Designing an antibody Fv against an antibiotic biosynthesis monooxygenase

The surface our binder covers is a helical stretch and its neighbouring strands on an antibiotic biosynthesis monooxygenase from Actinomycetota. Everything here, from structures to effects on binding, comes from computation rather than measurement.

Here is the target: MSGRIMFATMKTQPGKRAALVEAFAQMFESAAGEDGTLAYVLVEADDDPDTLYMWEHYTDQAAMDTHMASDALAALHGALGEYLADGGAVTGTIVRSI

And here is the starting Fv: VH: EVQLVQSGAEVKKPGASVKVSCKASGYEYTWMGLYWVRQAPGQGLEWIGEIFDLFLFINFNEKFKSRATLTVDTSTSTAYLELSSLRSEDTAVYYCARIGATGYWGQGTLVTVSS VL: DIQMTQSPSSLSASVGDRVTITCKASQNINKFLAWFQQKPGKAPKGLIRSADTLESGVPSRFSGSGSGTDFTLTISSLQPEDFATYYCQQFAVIPFTFGQGTKVEIK

This is the structural model for those sequences.
């Protein structure tokens, strides 16, 4: 059985990191109700006041697809467009865990 | 300042395909998040779908899902909408717009489908 | 699909008038609503995001309010450049539907 992982880096507009964190609140409420979303973790970078990291753990690809098509993620459009300056994401399959 | 510049008007026959481009001029980001909207002559606005490559998602209005393809070429900062199996009711102006920043729309691309 | 119903479909007003346009959603969309202005032959222009937040560069005579299902766009003192068609759009549930539009014309 494989788990799916996403790692994302979000570079915010100067001074907008806290605002983007706040905007994710509704997404976290929605993700808490997603049975296939095993972890949804938003992290403030220690040494860069304009960087956030996200790591996400899904039971399978279908669970990831469900999250990515969620109304709550789509509703983040305004905040992402306004506060996000740059970023990237990578995905993978878990081959071992404890 | 980001500007969205779309490809020129197209005239197509029923059953053909069209591919509309939307280039981000002045773009500084390594990602693109755009949605597509169309407006038939004298009609309101209809959302087609979106692509947001940062979070690896593409979503469609179900009405278009079987006929529409959305892509992004980050090396040229250009997004594409391809619509296949065209019908006369697909005659419309097609707009791209930046996700989240409602003030950034392309100028529109008129697609006319006629026999 | 969420139905977005605008009222009125059209209105006539004079420069200086207070104009109110409403938008009603068929289900709760919280504050996930935007307002757009469109002039003939032009792309829509965003005015208000998240129901009540004015977009950059938009005059302060424009304001938005509401939450849930009932939303309002207000122009406090209509100017000549404000004669246009106004649309609301929800972005809570795919597909992100628009209202049918409200045309604001010179009386």
């Amino acid at each position: 059985m494989s788990g799916r992982i996403m790692f994302a880096t979000m570079k915010t507009q100067p001074g907008k990191r806290a605002a983007l964190v706040e905007a994710f609140a509704q997404m976290f409420e929605s993700a808490a109700g997603e049975d296939g979303t095993l972890a949804y973790v938003l992290v403030e970078a220690d040494d860069d006041p304009d960087t956030l990291y996200m790591w996400e753990h899904y039971t399978d690809q279908a669970a990831m697809d469900t999250h990515m098509a969620s109304d709550a993620l789509a509703a983040l459009h305004g905040a992402l467009g306004e506060y996000l300056a740059d970023g990237g994401a990578v995905t993978g399959t878990i081959v071992r865990s404890i | 300042e980001v500007q969205l510049v779309q490809s020129g008007a197209e005239v197509k026959k029923p059953g053909a395909s069209v591919k509309v481009s939307c280039k981000a001029s002045g773009y500084e980001y390594t990602w693109m998040g755009l949605y597509w909207v169309r407006q038939a002559p004298g009609q309101g606005l209809e959302w087609i779908g979106e692509i947001f490559d940062l979070f690896l998602f593409i979503n469609f209005n179900e009405k278009f899902k079987s006929r529409a393809t959305l892509t992004v070429d980050t090396s040229t900062s250009t997004a594409y909408l391809e619509l296949s199996s065209l019908r006369s009711e697909d005659t419309a102006v097609y707009y791209c717009a930046r996700i989240g920043a409602t003030g950034y729309w392309g100028q529109g691309t008129l697609v006319t489908v006629s026999s | 699909d969420i139905q977005m119903t605008q009222s009125p479909s059209s209105l006539s007003a004079s420069v200086g008038d207070r104009v109110t346009i409403t938008c009603k959603a068929s289900q709760n969309i919280n504050k996930f609503l935007a307002w757009f202005q469109q002039k003939p032959g032009k792309a829509p222009k965003g005015l208000i995001r998240s129901a009540d937040t004015l977009e950059s560069g938009v005059p302060s005579r424009f304001s938005g309010s509401g939450s849930g299902t009932d939303f309002t766009l207000t122009i406090s003192s209509l100017q000549p450049e404000d004669f246009a068609t106004y649309y609301c759009q929800q972005f809570a549930v795919i597909p992100f539907t628009f209202g049918q539009g409200t045309k604001v014309e010179i009386k």

Numbering is sequential along each chain. Binder residues carry a VH or VL label, and all others belong to the target. At the start, VH lies across Met68, His77, Leu80 and Leu84 to Gly88, while VL meets Asp71, Ala74, Ala75 and Glu82. We build each variant on the best design so far and compare the two.

Variant 1. If VH Phe57→Tyr and VH Asn59→Met are engineered into CDR-H2, the target is predicted to find the binder an essentially unchanged partner. The tyrosine keeps the ring's contact with Met68 and adds Leu73, and the methionine rests on Ala69, which asparagine only grazed. The extra contact brings no clear gain, so we keep the starting design.

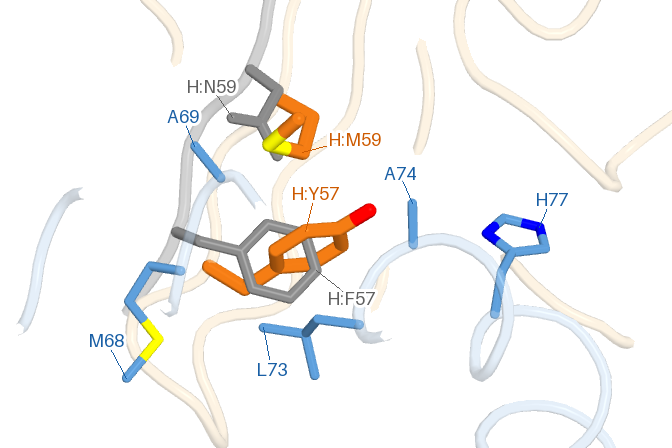
VH Phe57→Tyr and VH Asn59→Met near Met68, Ala69 and Leu73, with old side chains gray, new ones orange and target residues blue. Each close-up shows one of several predicted models, with close polar atoms joined by dashes; the text follows the consensus of the predictions, so the two can differ.

Variant 2. For VH Leu54→Ser, VH Gly100→Thr and VL Ile94→Tyr, predicted affinity is improved. In CDR-H2, the serine trades packing against Leu84, Gly87 and Gly88 for a main-chain hydrogen bond with Ala89, while VH Phe55 leaves Leu80 for those glycines. In the two CDR3 loops, residues that hardly reached the target give way to a threonine against Gly81 and a tyrosine against Ala69 and Ala74. We carry all three forward, unable to divide the credit.

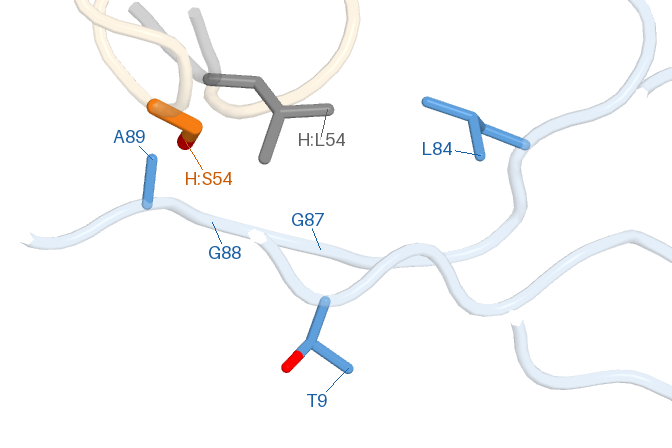
VH Leu54→Ser beside Leu84, Gly87, Gly88 and Ala89.

Variant 3. If we make VH Met32→Leu and VH Asn59→Met, the binder is expected to bind better. In CDR-H1, leucine meets Leu84 and Asp86 where methionine had no lasting contact. VH Met59 stays against Ala69 but gives up asparagine's hydrogen bond to the Met68 backbone. The leucine's new packing may be what helps, though neither mutation is tested alone. Both stay.

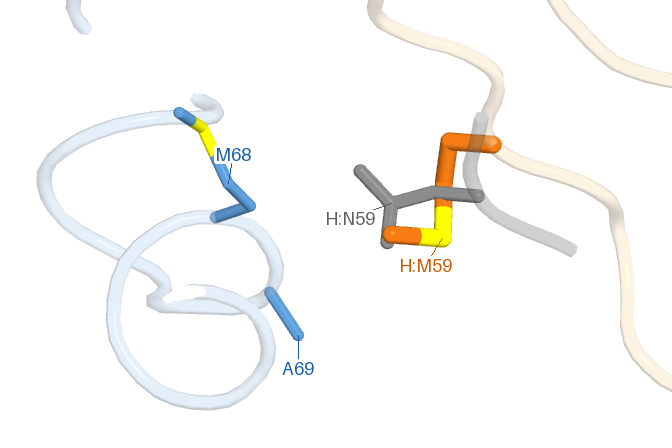
VH Asn59→Met next to Met68 and Ala69.

Variant 4. With VH Phe52→Tyr, the target is predicted to find a looser partner. This CDR-H2 ring still leans on His77, and its new hydroxyl bonds to that residue's backbone, but VL Ala92 loses a main-chain hydrogen bond with Ala75. Perhaps the bond does not repay the cost of taking a hydroxyl out of water. We keep phenylalanine.

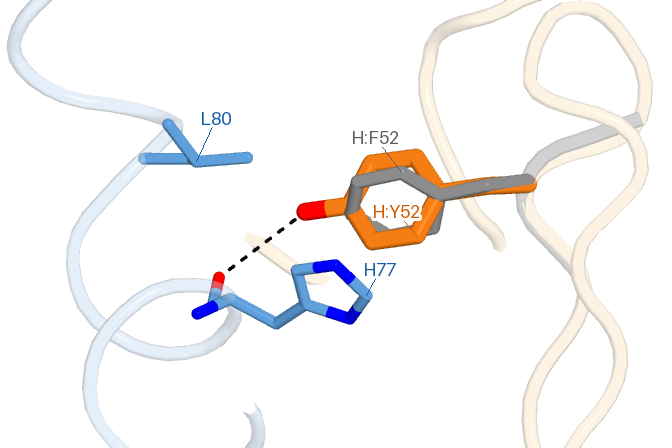
VH Phe52→Tyr beside His77 and Leu80.

Variant 5. For VH Thr30→Arg, VH Glu50→His and VL Tyr94→Phe, computed affinity is compromised. In CDR-H1, threonine brushed Asp86 and arginine finds no steady partner. VH Glu50 and VL Tyr94 both hydrogen-bonded to His77, whereas their replacements only pack, on His77 and Ala74 respectively. Depriving that histidine of its polar partners is a plausible cause, and we keep none of these.

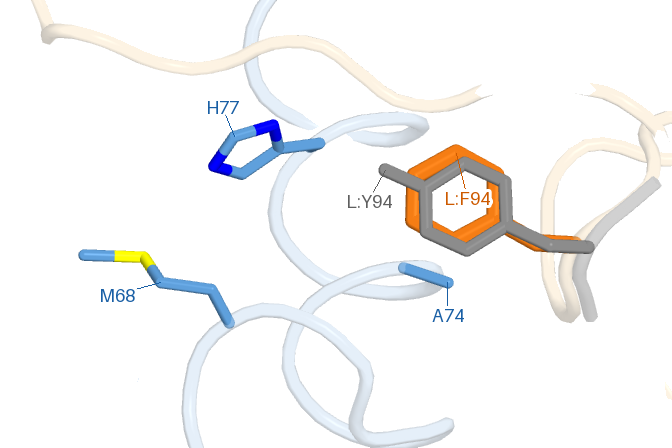
VL Tyr94→Phe near Ala74 and His77.

Variant 6. Make VH Phe52→Gln, VH Ser54→Tyr and VL Ala92→Tyr, and the binder is predicted to bind far worse. We lose the ring against His77, and put bulky side chains where small residues made main-chain bonds with Ala89 and Ala75. Crowding is possible, but no reliable bound structure emerges to show it. We discard the set.

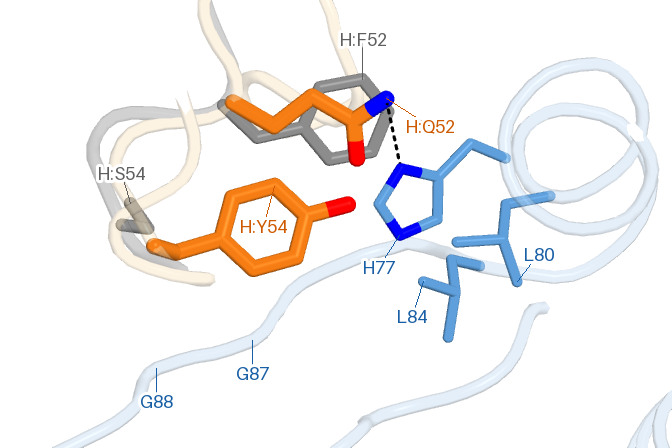
VH Ser54→Tyr and VH Phe52→Gln with His77, Leu80, Leu84 and Gly87.

Variant 7. With VH Trp31→Asn and VL Phe96→Tyr, the target should find a tighter partner, by prediction. The CDR-H1 tryptophan no longer had a steady contact, and asparagine just brushes Asp86 and Gly87. In CDR-L3, the tyrosine still covers Ala74 and adds hydrogen bonds to the backbone of Ala74 and Gly78, where small side chains plausibly leave room for a hydroxyl. VL Phe91 also picks up Ala79, although the VL Ala92 bond goes. We adopt both mutations.

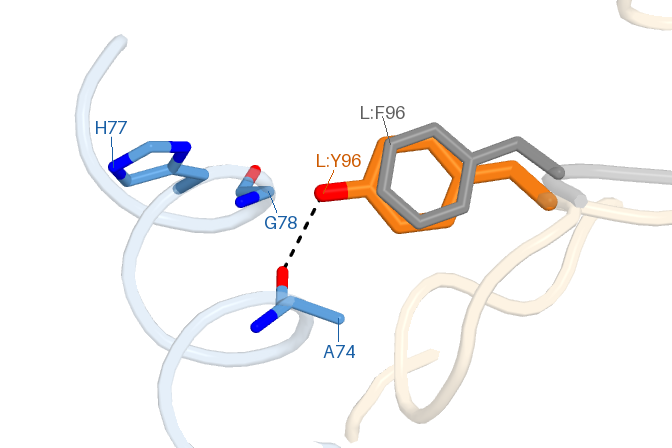
VL Phe96→Tyr beside Ala74, His77 and Gly78.

Variant 8. For VH Phe52→His and VH Phe57→Tyr, predicted affinity is badly compromised. VH Phe52 had settled against Leu80 and Leu84, but the more polar histidine only skims His77 and Leu80. The tyrosine gains a bond to the Met68 backbone and loses Leu73, and VH Glu50 lets go of His77. Since that tyrosine appeared in neutral variant 1, I suspect the histidine more. Neither stays.

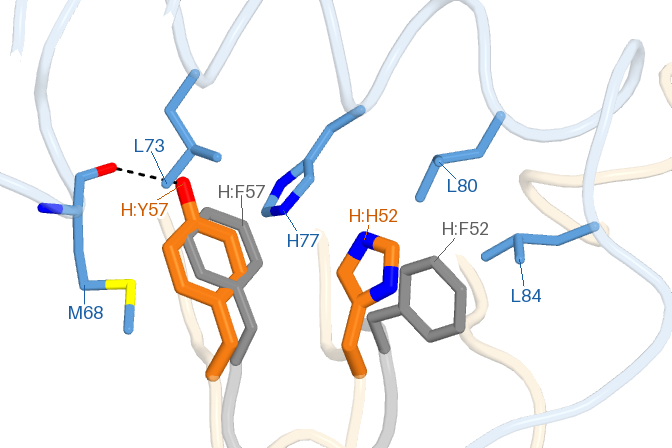
VH Phe57→Tyr and VH Phe52→His among Met68, Leu73, His77, Leu80 and Leu84.

Variant 9. If we make VH Met59→Gly, VL Ser50→Phe and VL Tyr96→Asp, the binder is expected to bind much worse. Glycine removes the side chain on Ala69, phenylalanine adds bulk in CDR-L2 near Glu82, and aspartate can neither cover Ala74 like a ring nor donate a hydrogen bond to a backbone carbonyl. These are only suspicions, because the modelled complex is uncertain. We reject all three.

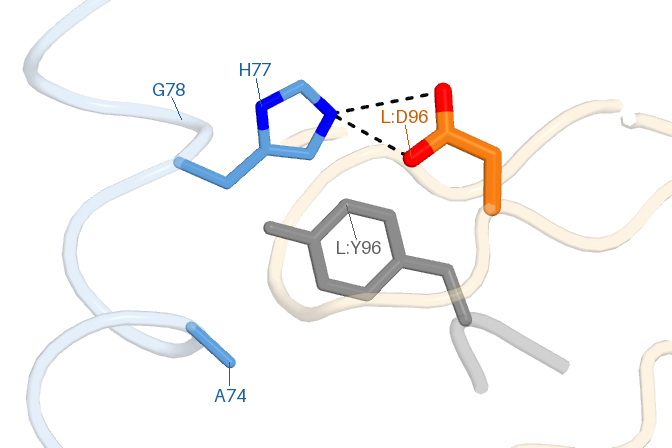
VL Tyr96→Asp near Ala74, His77 and Gly78.

Variant 10. Engineer VL Val93→Gln into CDR-L3, and the target is predicted to find a tighter partner. Valine merely rested against Asp71, while glutamine keeps that contact and adds a hydrogen bond. An amide donor likely suits a carboxylate better than a hydrocarbon does. This mutation stands alone, so it earns the credit, and we keep it.

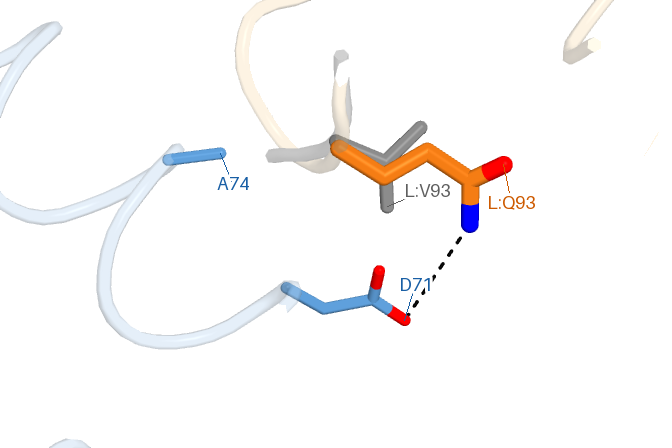
VL Val93→Gln next to Asp71 and Ala74.

Variant 11. For VH Phe55→Trp and VH Met59→Asn, computed affinity is compromised. The larger ring gains Asp86 and Ala89 but loses Ala8 and Met10, and VH Ser54 loses a bond to the Gly87 backbone. The asparagine gives up Ala69. Either loss of nonpolar contact could matter, and we keep neither mutation.

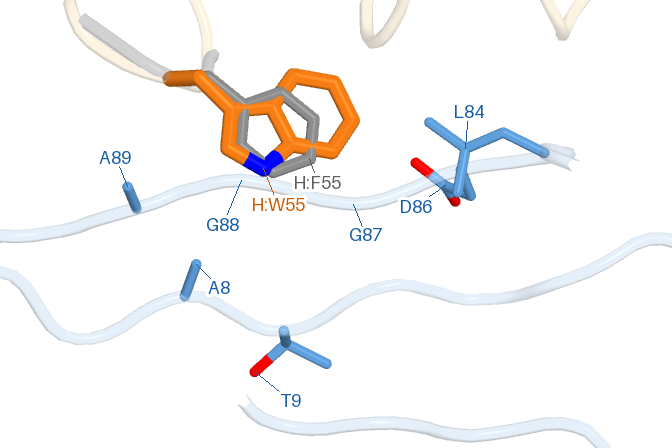
VH Phe55→Trp near Ala8, Leu84, Asp86 and Ala89.

Variant 12. With VH Phe57→Leu, VH Thr100→Ser and VL Phe91→Trp, the binder is predicted to bind far worse. Leucine holds Met68 and His77 but misses Leu73, and serine touches Gly81 where threonine touched Ala79. In CDR-L3, tryptophan covers Ala75, Gly78 and Ala79 as before, without the main-chain bond to Ala75. These modest shifts do not fully explain so large a drop. We set the variant aside.

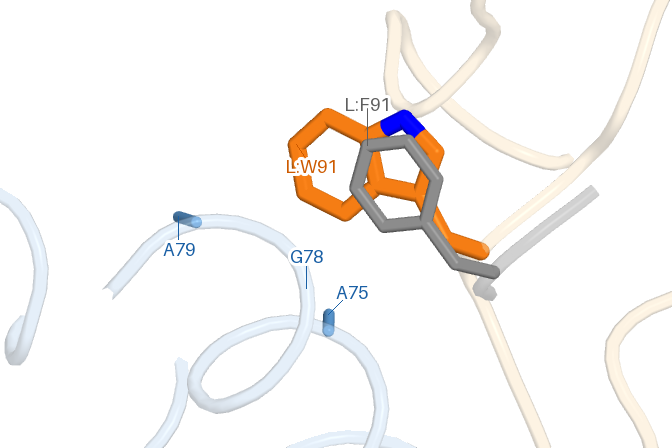
VL Phe91→Trp against Ala75, Gly78 and Ala79.

Variant 13. If VL Phe91→Leu and VL Tyr94→Met go in, the target is expected to find a much looser partner. We remove two rings from the helix, one over Ala75, Gly78 and Ala79, the other over Ala74 and bonded to His77. Flat rings may cover these small residues better, but we have no trustworthy placement to inspect. Both rings stay.

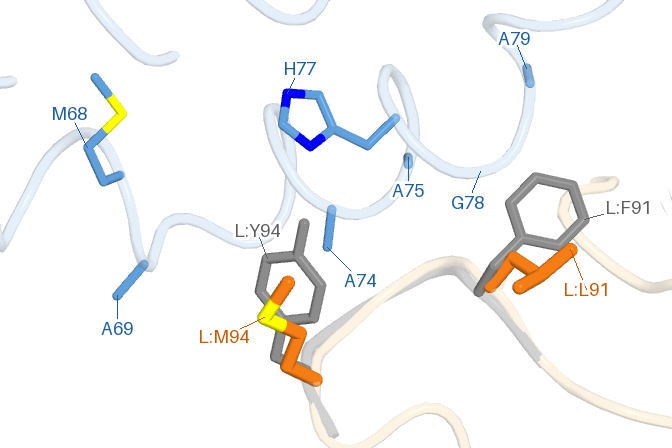
VL Phe91→Leu and VL Tyr94→Met, laid onto the earlier design's pose, near Ala74, Ala75, His77 and Ala79.

Variant 14. For VH Ser54→Ala and VL Tyr94→Leu, predicted affinity is severely compromised. Each removes a hydroxyl, from a serine that bonded to the Gly87 backbone and a tyrosine that bonded to His77. Those bonds may matter, although the binding mode is too uncertain to tell. We keep neither mutation.

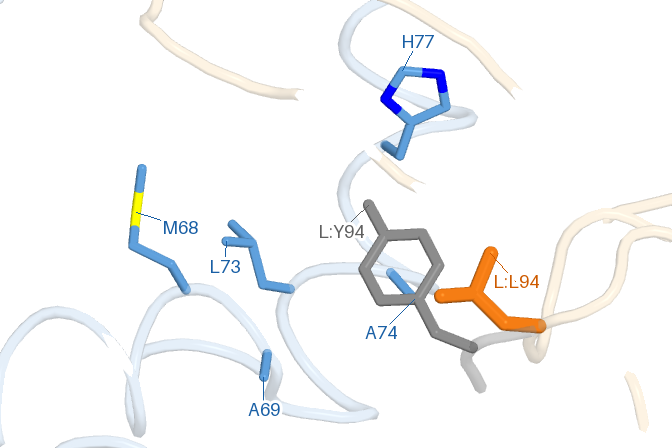
VL Tyr94→Leu near Ala69, Ala74 and His77.

Variant 15. If we make VH Phe57→Arg, the binder is predicted to bind worse. Arginine still lies against Leu73 and His77, and hydrogen-bonds to His77 and the Met68 backbone. However, the packing on Met68 goes, as does the bond from VL Tyr94 to His77. A charged group probably suits this largely nonpolar patch less well, so phenylalanine stays.

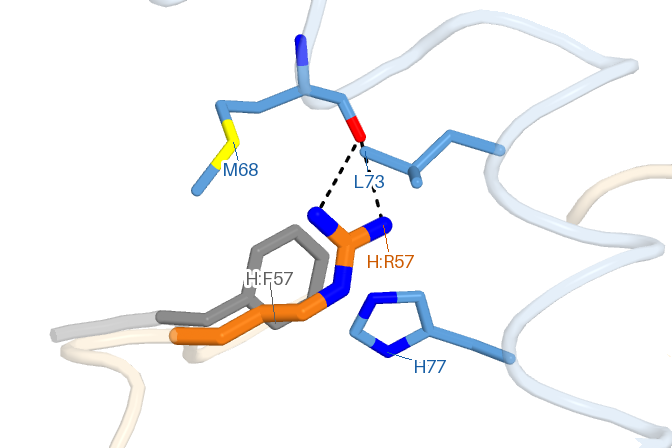
VH Phe57→Arg among Met68, Leu73 and His77.

Our best design overall is variant 10, which includes the mutations of variants 2, 3 and 7. It has a confidently modelled interface and is predicted to bind far better than the start.

Here is its sequence: VH: EVQLVQSGAEVKKPGASVKVSCKASGYEYTNLGLYWVRQAPGQGLEWIGEIFDSFLFIMFNEKFKSRATLTVDTSTSTAYLELSSLRSEDTAVYYCARITATGYWGQGTLVTVSS VL: DIQMTQSPSSLSASVGDRVTITCKASQNINKFLAWFQQKPGKAPKGLIRSADTLESGVPSRFSGSGSGTDFTLTISSLQPEDFATYYCQQFAQYPYTFGQGTKVEIK

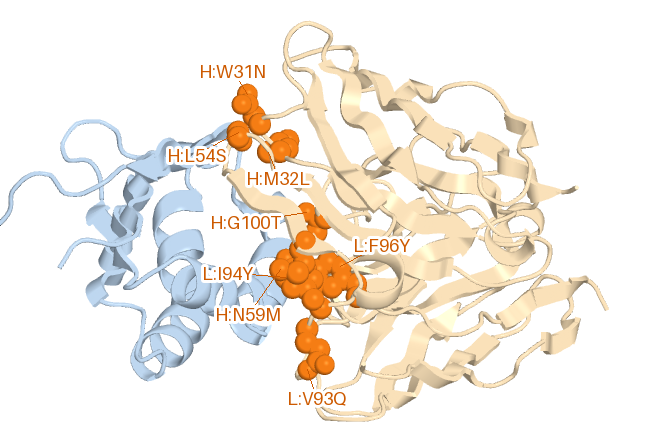
The final complex, with the target pale blue, the binder pale orange and side chains that differ from the start as orange spheres.

So what does this target want? The predictions favor phenylalanines over its nonpolar patches: VH Phe52 at His77 and Leu80, VH Phe55 at Ala8, Met10 and Leu84, VH Phe57 at Met68, Leu73 and His77, and VL Phe91 over Ala75 to Ala79. Between them, they favor well-placed hydrogen bonds: VH Glu50 and VL Tyr94 to His77, VL Tyr96 to the helix backbone, VL Gln93 to Asp71, and a small VH Ser54 to the strand at Gly87 and Ala89. VH Leu32 and VH Met59 add nonpolar contact, and VL Arg49 keeps its salt bridge with Glu82.

The predictions argue against a polar group at VH position 52 or a charge at VH position 57, even when new hydrogen bonds form. More tentatively, since those mutations came in groups, they discourage enlarging the phenylalanines, trading rings for aliphatic chains, or stripping His77 of its polar partners.